Researcher: The target is a Comamonas 4-alpha-L-fucosyltransferase, possibly a single domain: MNTDIMRVEFSHHIDASEADAEGFYEYYYEYDIYRFTLGGLSLVVRSYSDTWEQASVLRLEEAGKSRPLQPKDLKMPLVQQAREHLQSLGKQELRWFNPRHARYDPL

The starting nanobody, numbered sequentially, is: EVQLQESGGGLVQAGGSLRLSCAASGRGFRIEAMGWFRQAPGKEREFVAEIWWEISFTYYADSVKGRFTISRDNAKNTVYLQMNSLKPEDTAVYYCAAVLGREYGSGYWGQGTQVTVSS

Predicted complex (target, then binder):
């Protein structure tokens, strides 16, 4: 019996400047990272806390190297299963970084 | 608001070199990636090279691999494109683009800098 089951890792992050004397931040990012692993591949996804129904696919990781997705990667089992998992969490607006457009496109 | 400013374009003979720069300025942003695109007269804009800020990843169009090198200076929020062994077909307006962490949708674009390679 040889079944690959996608592993899901979750972490919460706050990435912010120090507050100034008036209590304002120059930047403040609060978000979750999901790492989906199937076989030797991992997919890294970010979802900001104040727009929790959205998620952005950031990159693929394999053998210690990272790269953005290409259009051909969208059909990978890892990507399909990660999409299904994210949708089960209520994440309706899924995006991916498309290097051909230098922006995030709908998944 | 974020602004991108390209510089370093010019006229050069085939086989020569140029170094383009693009500085990002503004507030309330975090760069995720920057890259270079180019558009020759009468042609569609095409991807040239990109570099990511959080990971050690660079990527090049096949037409420029081995001749162009993209690099960055985190302290200056600046990306560079070293263009060596230039060919007449590299003649184009070169645009800098950026993807910022909190801003969704369209990438940010500079005004462009002209590169002309004479034979």
């Amino acid at each position: 019996m040889n079944t690959d089951i996608m592993r899901v890792e979750f972490s919460h992050h706050i990435d912010a400047s120090e507050a100034d004397a008036e209590g304002f931040y120059e930047y403040y990012y609060e978000y979750d990272i999901y790492r989906f692993t199937l076989g030797g591949l991992s997919l890294v996804v970010r979802s900001y806390s104040d727009t929790w129904e959205q998620a952005s696919v950031l990159r693929l990781e394999e053998a210690g190297k990272s790269r953005p997705l290409q259009p051909k990667d969208l059909k990978m089992p890892l990507v399909q299963q990660a999409r299904e998992h994210l949708q089960s969490l209520g994440k309706q607006e899924l995006r991916w970084f498309n290097p051909r457009h230098a922006r995030y496109d709908p998944l | 608001e974020v602004q991108l400013q390209e510089s370093g374009g010019g006229l050069v003979q085939a086989g020569g070199s140029l170094r383009l720069s693009c500085a990002a300025s503004g507030r309330g942003f975090r760069i995720e990636a920057m890259g270079w695109f180019r558009q020759a007269p009468g042609k569609e804009r095409e991807f040239v090279a990109e570099i990511w800020w959080e990971i050690s990843f660079t990527y090049y169009a096949d037409s420029v691999k081995g001749r162009f090198t993209i690099s960055r200076d985190n302290a200056k929020n600046t990306v560079y494109l070293q263009m060596n062994s230039l060919k007449p077909e590299d003649t184009a307006v070169y645009y800098c683009a950026a993807v910022l962490g909190r801003e969704y949708g369209s990438g940010y674009w500079g005004q462009g800098t002209q590169v002309t390679v004479s034979s």

All structures and effects on binding here are computational judgements from a predicted interface, not measurements.

Does the candidate with Phe57Ile, Ser106Gly and Gly107Pro hold the target more tightly?

Modeller: Seemingly yes, and it becomes the baseline. The starting nanobody has no reliable placement. Now CDR2's Ile57 rests against target Ser66, while CDR3's Pro107 meets target Ala102 and Arg103, and Gly106 grazes Arg103. Proline may stiffen the loop, but no single mutation can be credited.

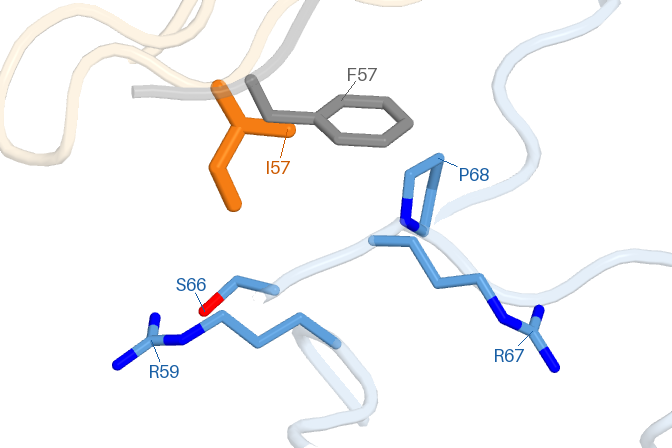
Phe57Ile near target Arg59, Ser66, Arg67 and Pro68, with the old side chain gray, the new one orange and target residues blue. Only one of the repeated predictions is pictured each time, with dashes for its possible hydrogen bonds; some don't hold up in repeat predictions, and the text doesn't count them.

Researcher: Does Tyr59Phe make it a weaker binder?

Modeller: Yes, much weaker in the prediction. CDR2's Tyr59 lies against target Pro68, Gln70 and Pro99, hydrogen-bonding to Gln70. Phenylalanine leaves the placement uncertain, suggesting that the hydroxyl helps seat the loop.

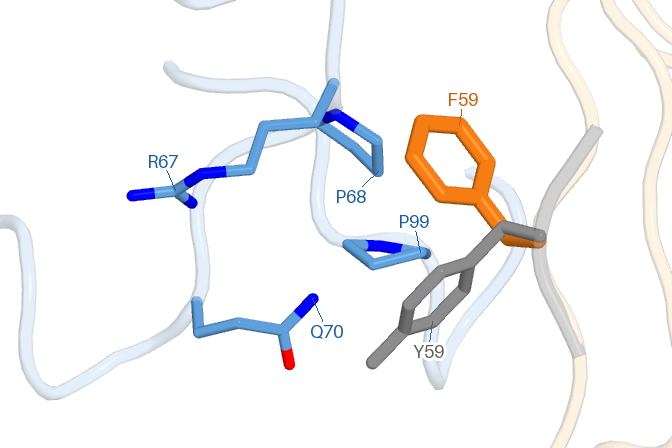
Tyr59Phe, overlaid on the earlier pose, beside target Pro68, Gln70 and Pro99.

Researcher: Is Glu32Asp with Arg102Gly a gain or a loss?

Modeller: Seemingly a large loss, with no dependable pose. CDR1's Glu32 forms a salt bridge with target Arg46 and a hydrogen bond with target Tyr104. CDR3's Arg102 pairs with target Asp50, hydrogen-bonds to Thr51 and lies against Tyr29 and Tyr48. Shortening either could break an anchor.

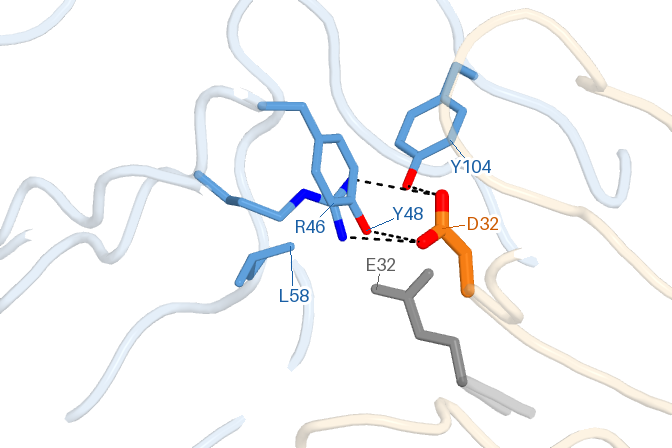
Glu32Asp beside target Arg46 and Tyr104.

Researcher: Would Glu50Gln bind weaker than the baseline, or stronger?

Modeller: Probably neither, so the baseline stands. CDR2's Glu50 touches target Phe97 and Pro99, and glutamine retains only Phe97. The negative charge appears dispensable beside these nonpolar residues.

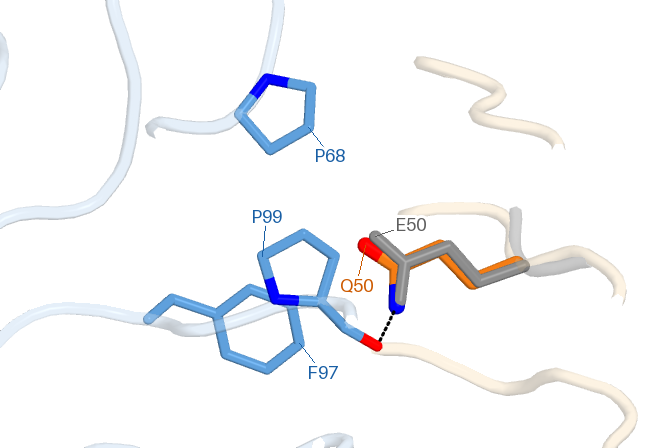
Glu50Gln beside target Phe97 and Pro99.

Researcher: Is Ile55Glu likely to gain or lose affinity?

Modeller: Likely to gain, and it is carried forward. CDR2's Ile55 leans on target Arg59, whereas glutamate finds no lasting partner. Binder Glu50, Trp52 and Tyr59 also lose touch with target Pro99, Leu58 and Gln70, respectively. These contacts don't explain the gain.

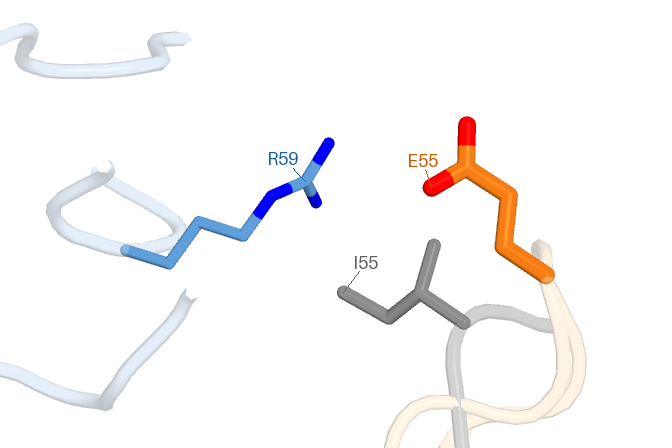
Ile55Glu near target Arg59.

Researcher: How do Trp52Tyr, Val99Leu and Arg102Asn together stack up against the baseline?

Modeller: Far behind on predicted binding, and the pose moves. In CDR2, position 52 trades target Phe97 for Leu58. In CDR3, Leu99 keeps Phe97 and adds target Tyr104, while Asn102 exchanges the arginine's network for a backbone hydrogen bond to target Arg95. Binder Arg30 switches from target Asp15 to Asp50. The blame can't be divided.

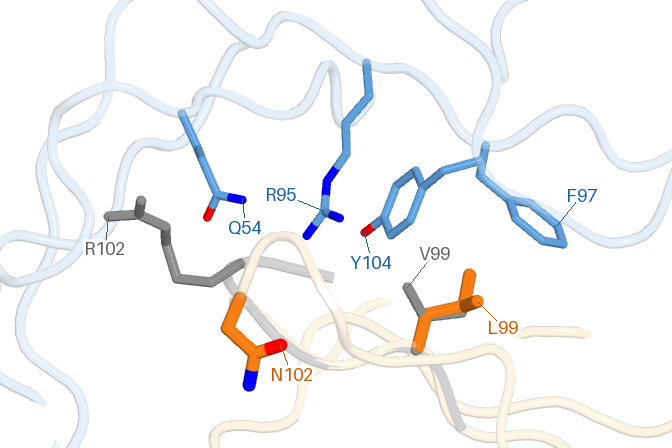
Arg102Asn and Val99Leu near target Arg95, Phe97 and Tyr104, with the old binder overlaid on the new pose.

Researcher: Does Trp52Val alone tighten the grip?

Modeller: Seemingly not; it loosens sharply, and no clear pose emerges. The binder's Trp52 lies against target Phe97, and valine is probably too small to replace that broad aromatic surface.

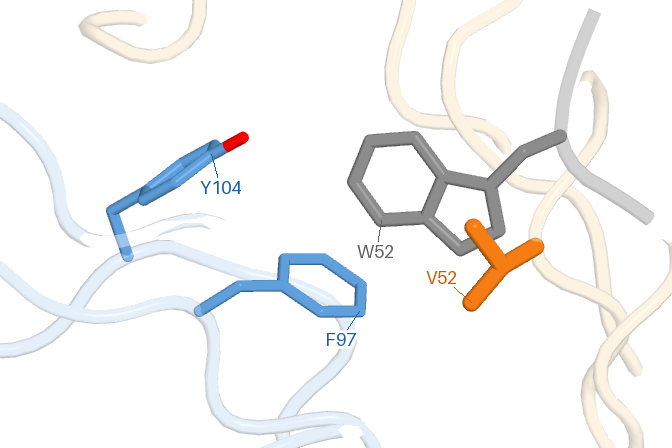
Trp52Val near target Phe97 and Tyr104.

Researcher: Do Arg30Lys, Glu50Lys and Tyr104Leu weaken binding?

Modeller: Yes, greatly, as modelled, and the placement becomes unreliable. CDR1's Arg30 pairs with target Asp15 and rests against Tyr27 and Tyr29. Binder Glu50 only brushes target Phe97, and CDR3's Tyr104 skims target Thr51, Gln54 and Arg95. Any of these mutations could be responsible.

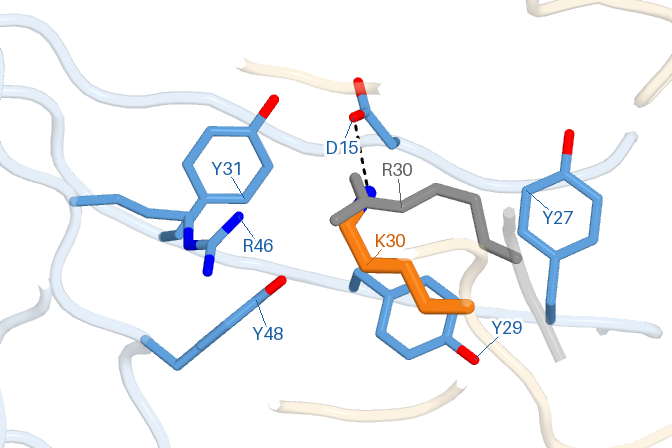
Arg30Lys beside target Asp15, Tyr27 and Tyr29.

Researcher: Is Arg30Lys with Gly106Phe a gain or a loss?

Modeller: Seemingly a loss. Lys30 keeps target Asp15 and Tyr27 but gives up Tyr29, including a backbone hydrogen bond. Where glycine grazes target Arg103, Phe106 reaches target Phe97 and Ala102, bonding backbone to backbone with the latter. Arginine's flat head may suit the tyrosines better, or the added bulk may strain CDR3.

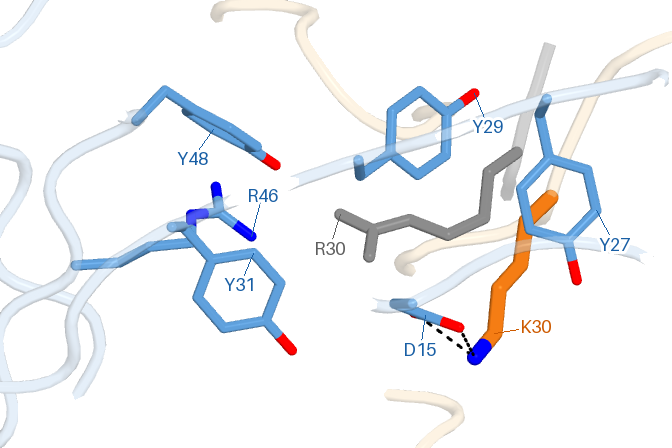
Arg30Lys near target Asp15, Tyr29 and Arg46.

Researcher: Would Val99Asn bind weaker or stronger?

Modeller: Much weaker, most likely, with no trustworthy pose. The binder's Val99 sits against target Phe97, and a polar amide is presumably a poor partner for that hydrophobic ring.

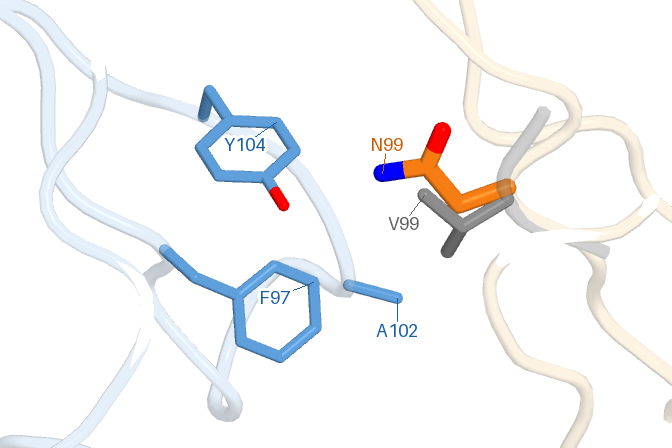
Val99Asn, overlaid on the earlier pose, near target Phe97, Ala102 and Tyr104.

Researcher: Is Gly101Arg likely to gain or lose affinity?

Modeller: Likely to gain substantially, giving a new baseline. CDR3's Gly101 hardly reaches target Tyr29 and Tyr48. Arginine lies against Tyr29, hydrogen-bonds to Tyr48 and takes over the salt bridge to target Asp15 from binder Arg30. That apparently outweighs the nearby positive charge of target Arg46 and a lost backbone bond between binder Gly28 and target Glu26.

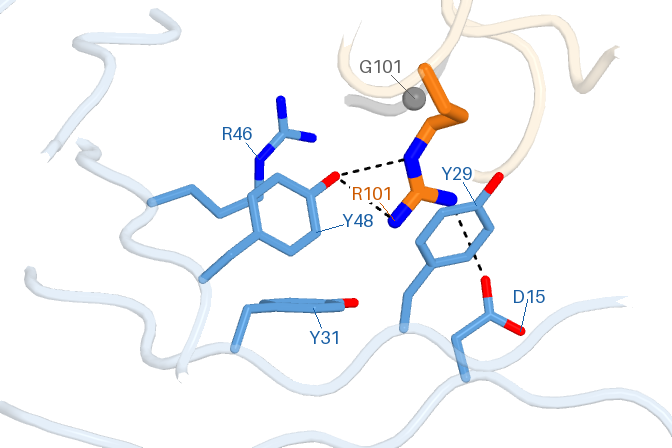
Gly101Arg among target Asp15, Tyr29, Arg46 and Tyr48.

Researcher: How does Trp53Phe compare with the baseline?

Modeller: Roughly level in the prediction, and it isn't kept. Neither ring makes sustained target contact from this CDR2 position, which may explain the tolerance.

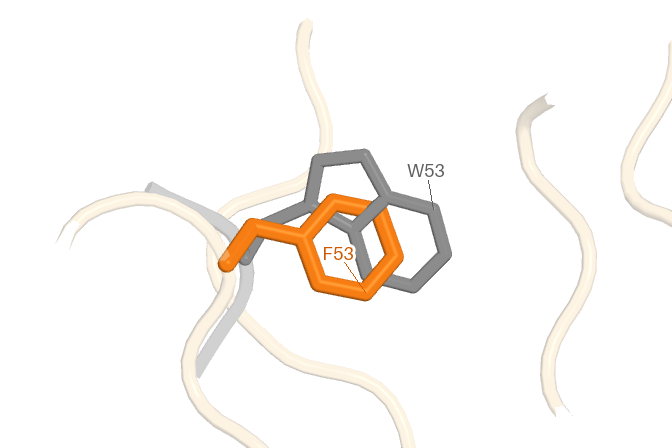
Trp53Phe, with no target residue close enough to draw.

Researcher: Does the Glu32Val candidate hold on more tightly?

Modeller: Seemingly not; its grip is far looser. Valine loses the salt bridge to target Arg46 and the hydrogen bond to target Tyr104, which it now only brushes. This lone mutation suggests that the carboxylate is an anchor.

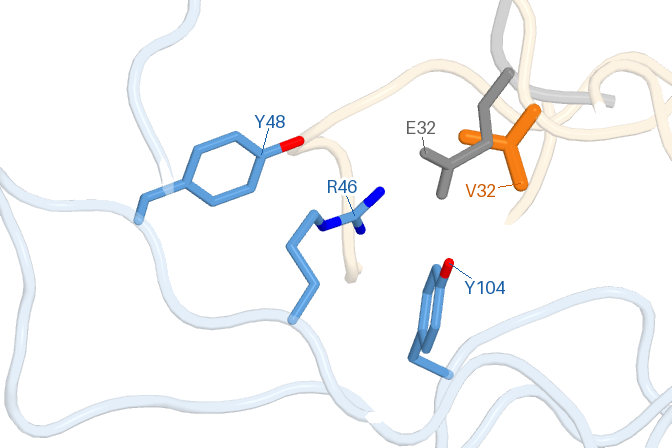
Glu32Val beside target Arg46, Tyr48 and Tyr104.

Researcher: Do Ile57Ser, Arg102Gly and Pro107Ala make a weaker binder?

Modeller: Yes, a far weaker one is predicted, in a shifted pose. Ser57 hydrogen-bonds to target Arg59, where isoleucine rests, and Ala107 replaces proline's contact on target Ala102 with a backbone bond. Gly102 abandons target Tyr29, Tyr48, Asp50 and Thr51. Binder Arg30 picks up Asp50 and Glu32 pairs with target Arg95, apparently without compensating.

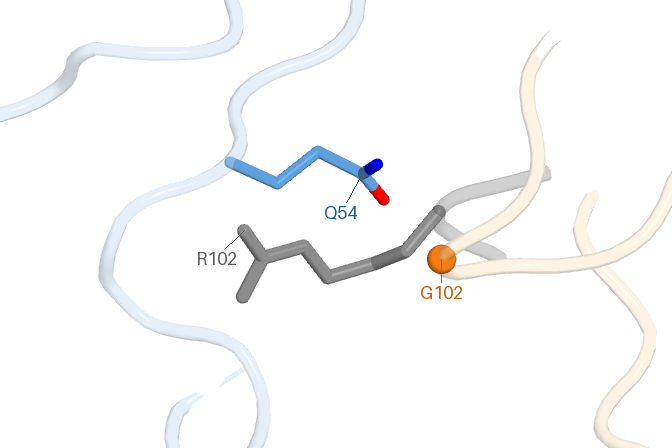
Arg102Gly near target Gln54, with the old binder overlaid on the new pose.

Researcher: Is Ala33Thr with Gly105Asp a gain or a loss?

Modeller: Seemingly a gain, and both join the baseline. CDR1's Thr33 reaches target Phe97, which alanine doesn't, and framework Phe47 gains target Pro99. CDR3's position 105 has no stable contact before or after. Fuller coverage of Phe97 may help, though the aspartate could contribute indirectly.

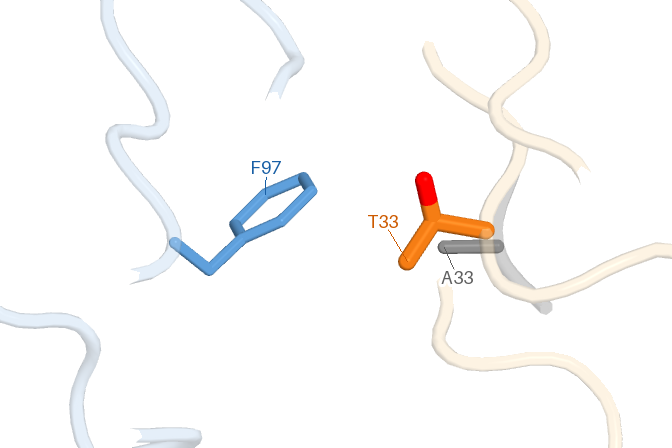
Ala33Thr beside target Phe97.

Researcher: Would Thr33Ile with Gly106Lys bind weaker or stronger?

Modeller: Probably about equally, so neither stays. Ile33 keeps target Phe97, while Lys106 loses glycine's faint touch on target Arg103. Binder Trp109 gains target Ala102 and the two chains' Tyr104 backbones bond, but binder Val99 loses Phe97 and Tyr59 loses target Ser66. These changes may cancel.

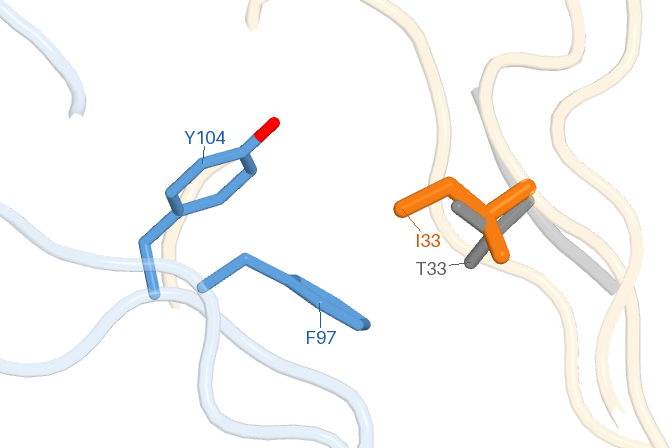
Thr33Ile near target Phe97 and Tyr104.

Researcher: Are Ile57Phe and Tyr59Phe together likely to gain or lose affinity?

Modeller: Likely to lose a great deal. Phe57 adds target Ser66 and Arg67 to isoleucine's Arg59 contact, while Phe59 leaves those two for Gln70 and Pro99, keeping Pro68. Tyr59Phe is costly alone and may be again, although Tyr59 shows no hydrogen bond in this baseline.

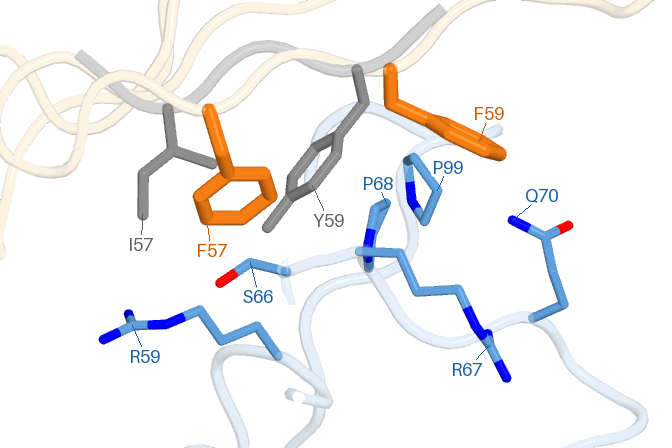
Tyr59Phe and Ile57Phe along target Arg59, Ser66, Arg67 and Pro68.

Researcher: How do Tyr59His and Pro107His stack up?

Modeller: Far behind the baseline in predicted binding. His59 keeps tyrosine's contacts with target Arg67 and Pro68 and hydrogen-bonds to Ser66. His107 only skims target His101, Ala102 and Arg103, whereas proline sits firmly against Ala102. Either substitution could cause the drop.

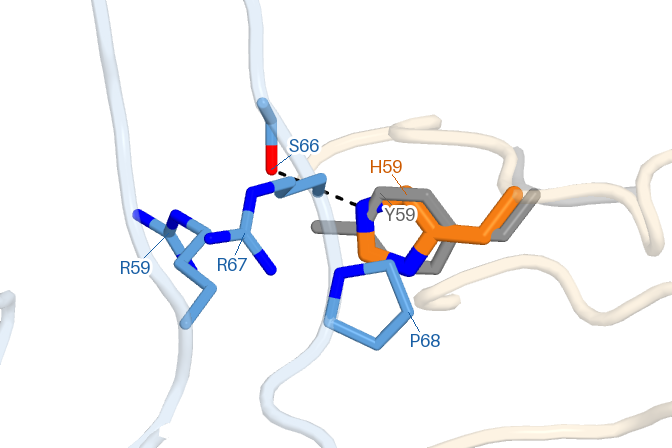
Tyr59His beside target Ser66, Arg67 and Pro68.

Researcher: Do Thr33Val, Arg101Pro and Arg102Gly tighten the hold?

Modeller: Seemingly not; it loosens. Val33 preserves the contact with target Phe97, but Pro101 retains only target Tyr29, and Gly102 just a backbone bond to target Tyr48. Both arginines' salt bridges vanish, probably the main cost, though binder Arg30 regains target Asp15.

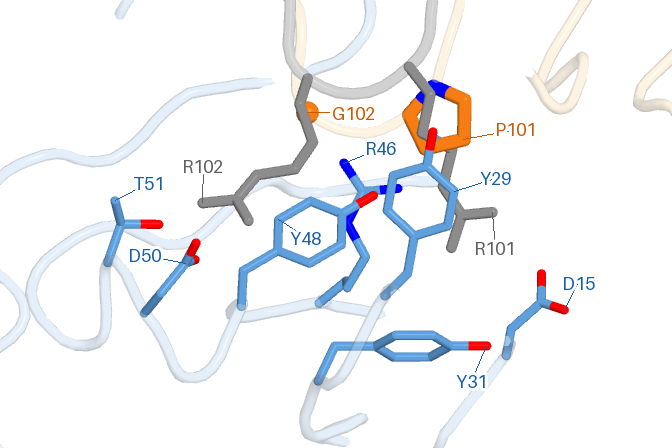
Arg101Pro and Arg102Gly near target Asp15, Tyr29, Tyr48 and Asp50.

Researcher: Which design is best overall?

Modeller: The one carrying Ala33Thr, Ile55Glu, Phe57Ile, Gly101Arg, Gly105Asp, Ser106Gly and Gly107Pro. It has a confident pose and is predicted to bind far better than the start: EVQLQESGGGLVQAGGSLRLSCAASGRGFRIETMGWFRQAPGKEREFVAEIWWEESITYYADSVKGRFTISRDNAKNTVYLQMNSLKPEDTAVYYCAAVLRREYDGPYWGQGTQVTVSS

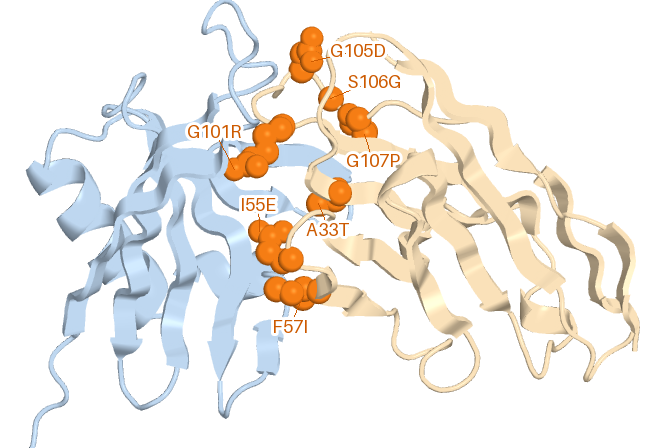
The final complex, target pale blue and binder pale orange, with mutated side chains as orange spheres.

Researcher: What does this target want from a binder?

Modeller: The predictions favor charged partners with reach: binder Arg101 for target Asp15, Arg102 for target Asp50 and Glu32 for target Arg46, with the arginines also lying against the target's tyrosines. Around target Phe97, they favor aromatic Trp52, hydrophobic Val99 and probably a small branched residue at 33. Binder Tyr59 suits target Ser66 through Pro68, while Pro107 and framework Phe37 cover target Ala102.

They disfavor removing Glu32's carboxylate or Tyr59's hydroxyl, shrinking Trp52 or making position 99 polar. Every candidate replacing Arg30 or Arg102 also falls behind, though always alongside other mutations. Conservative changes at binder positions 50 and 53 appear to be tolerated.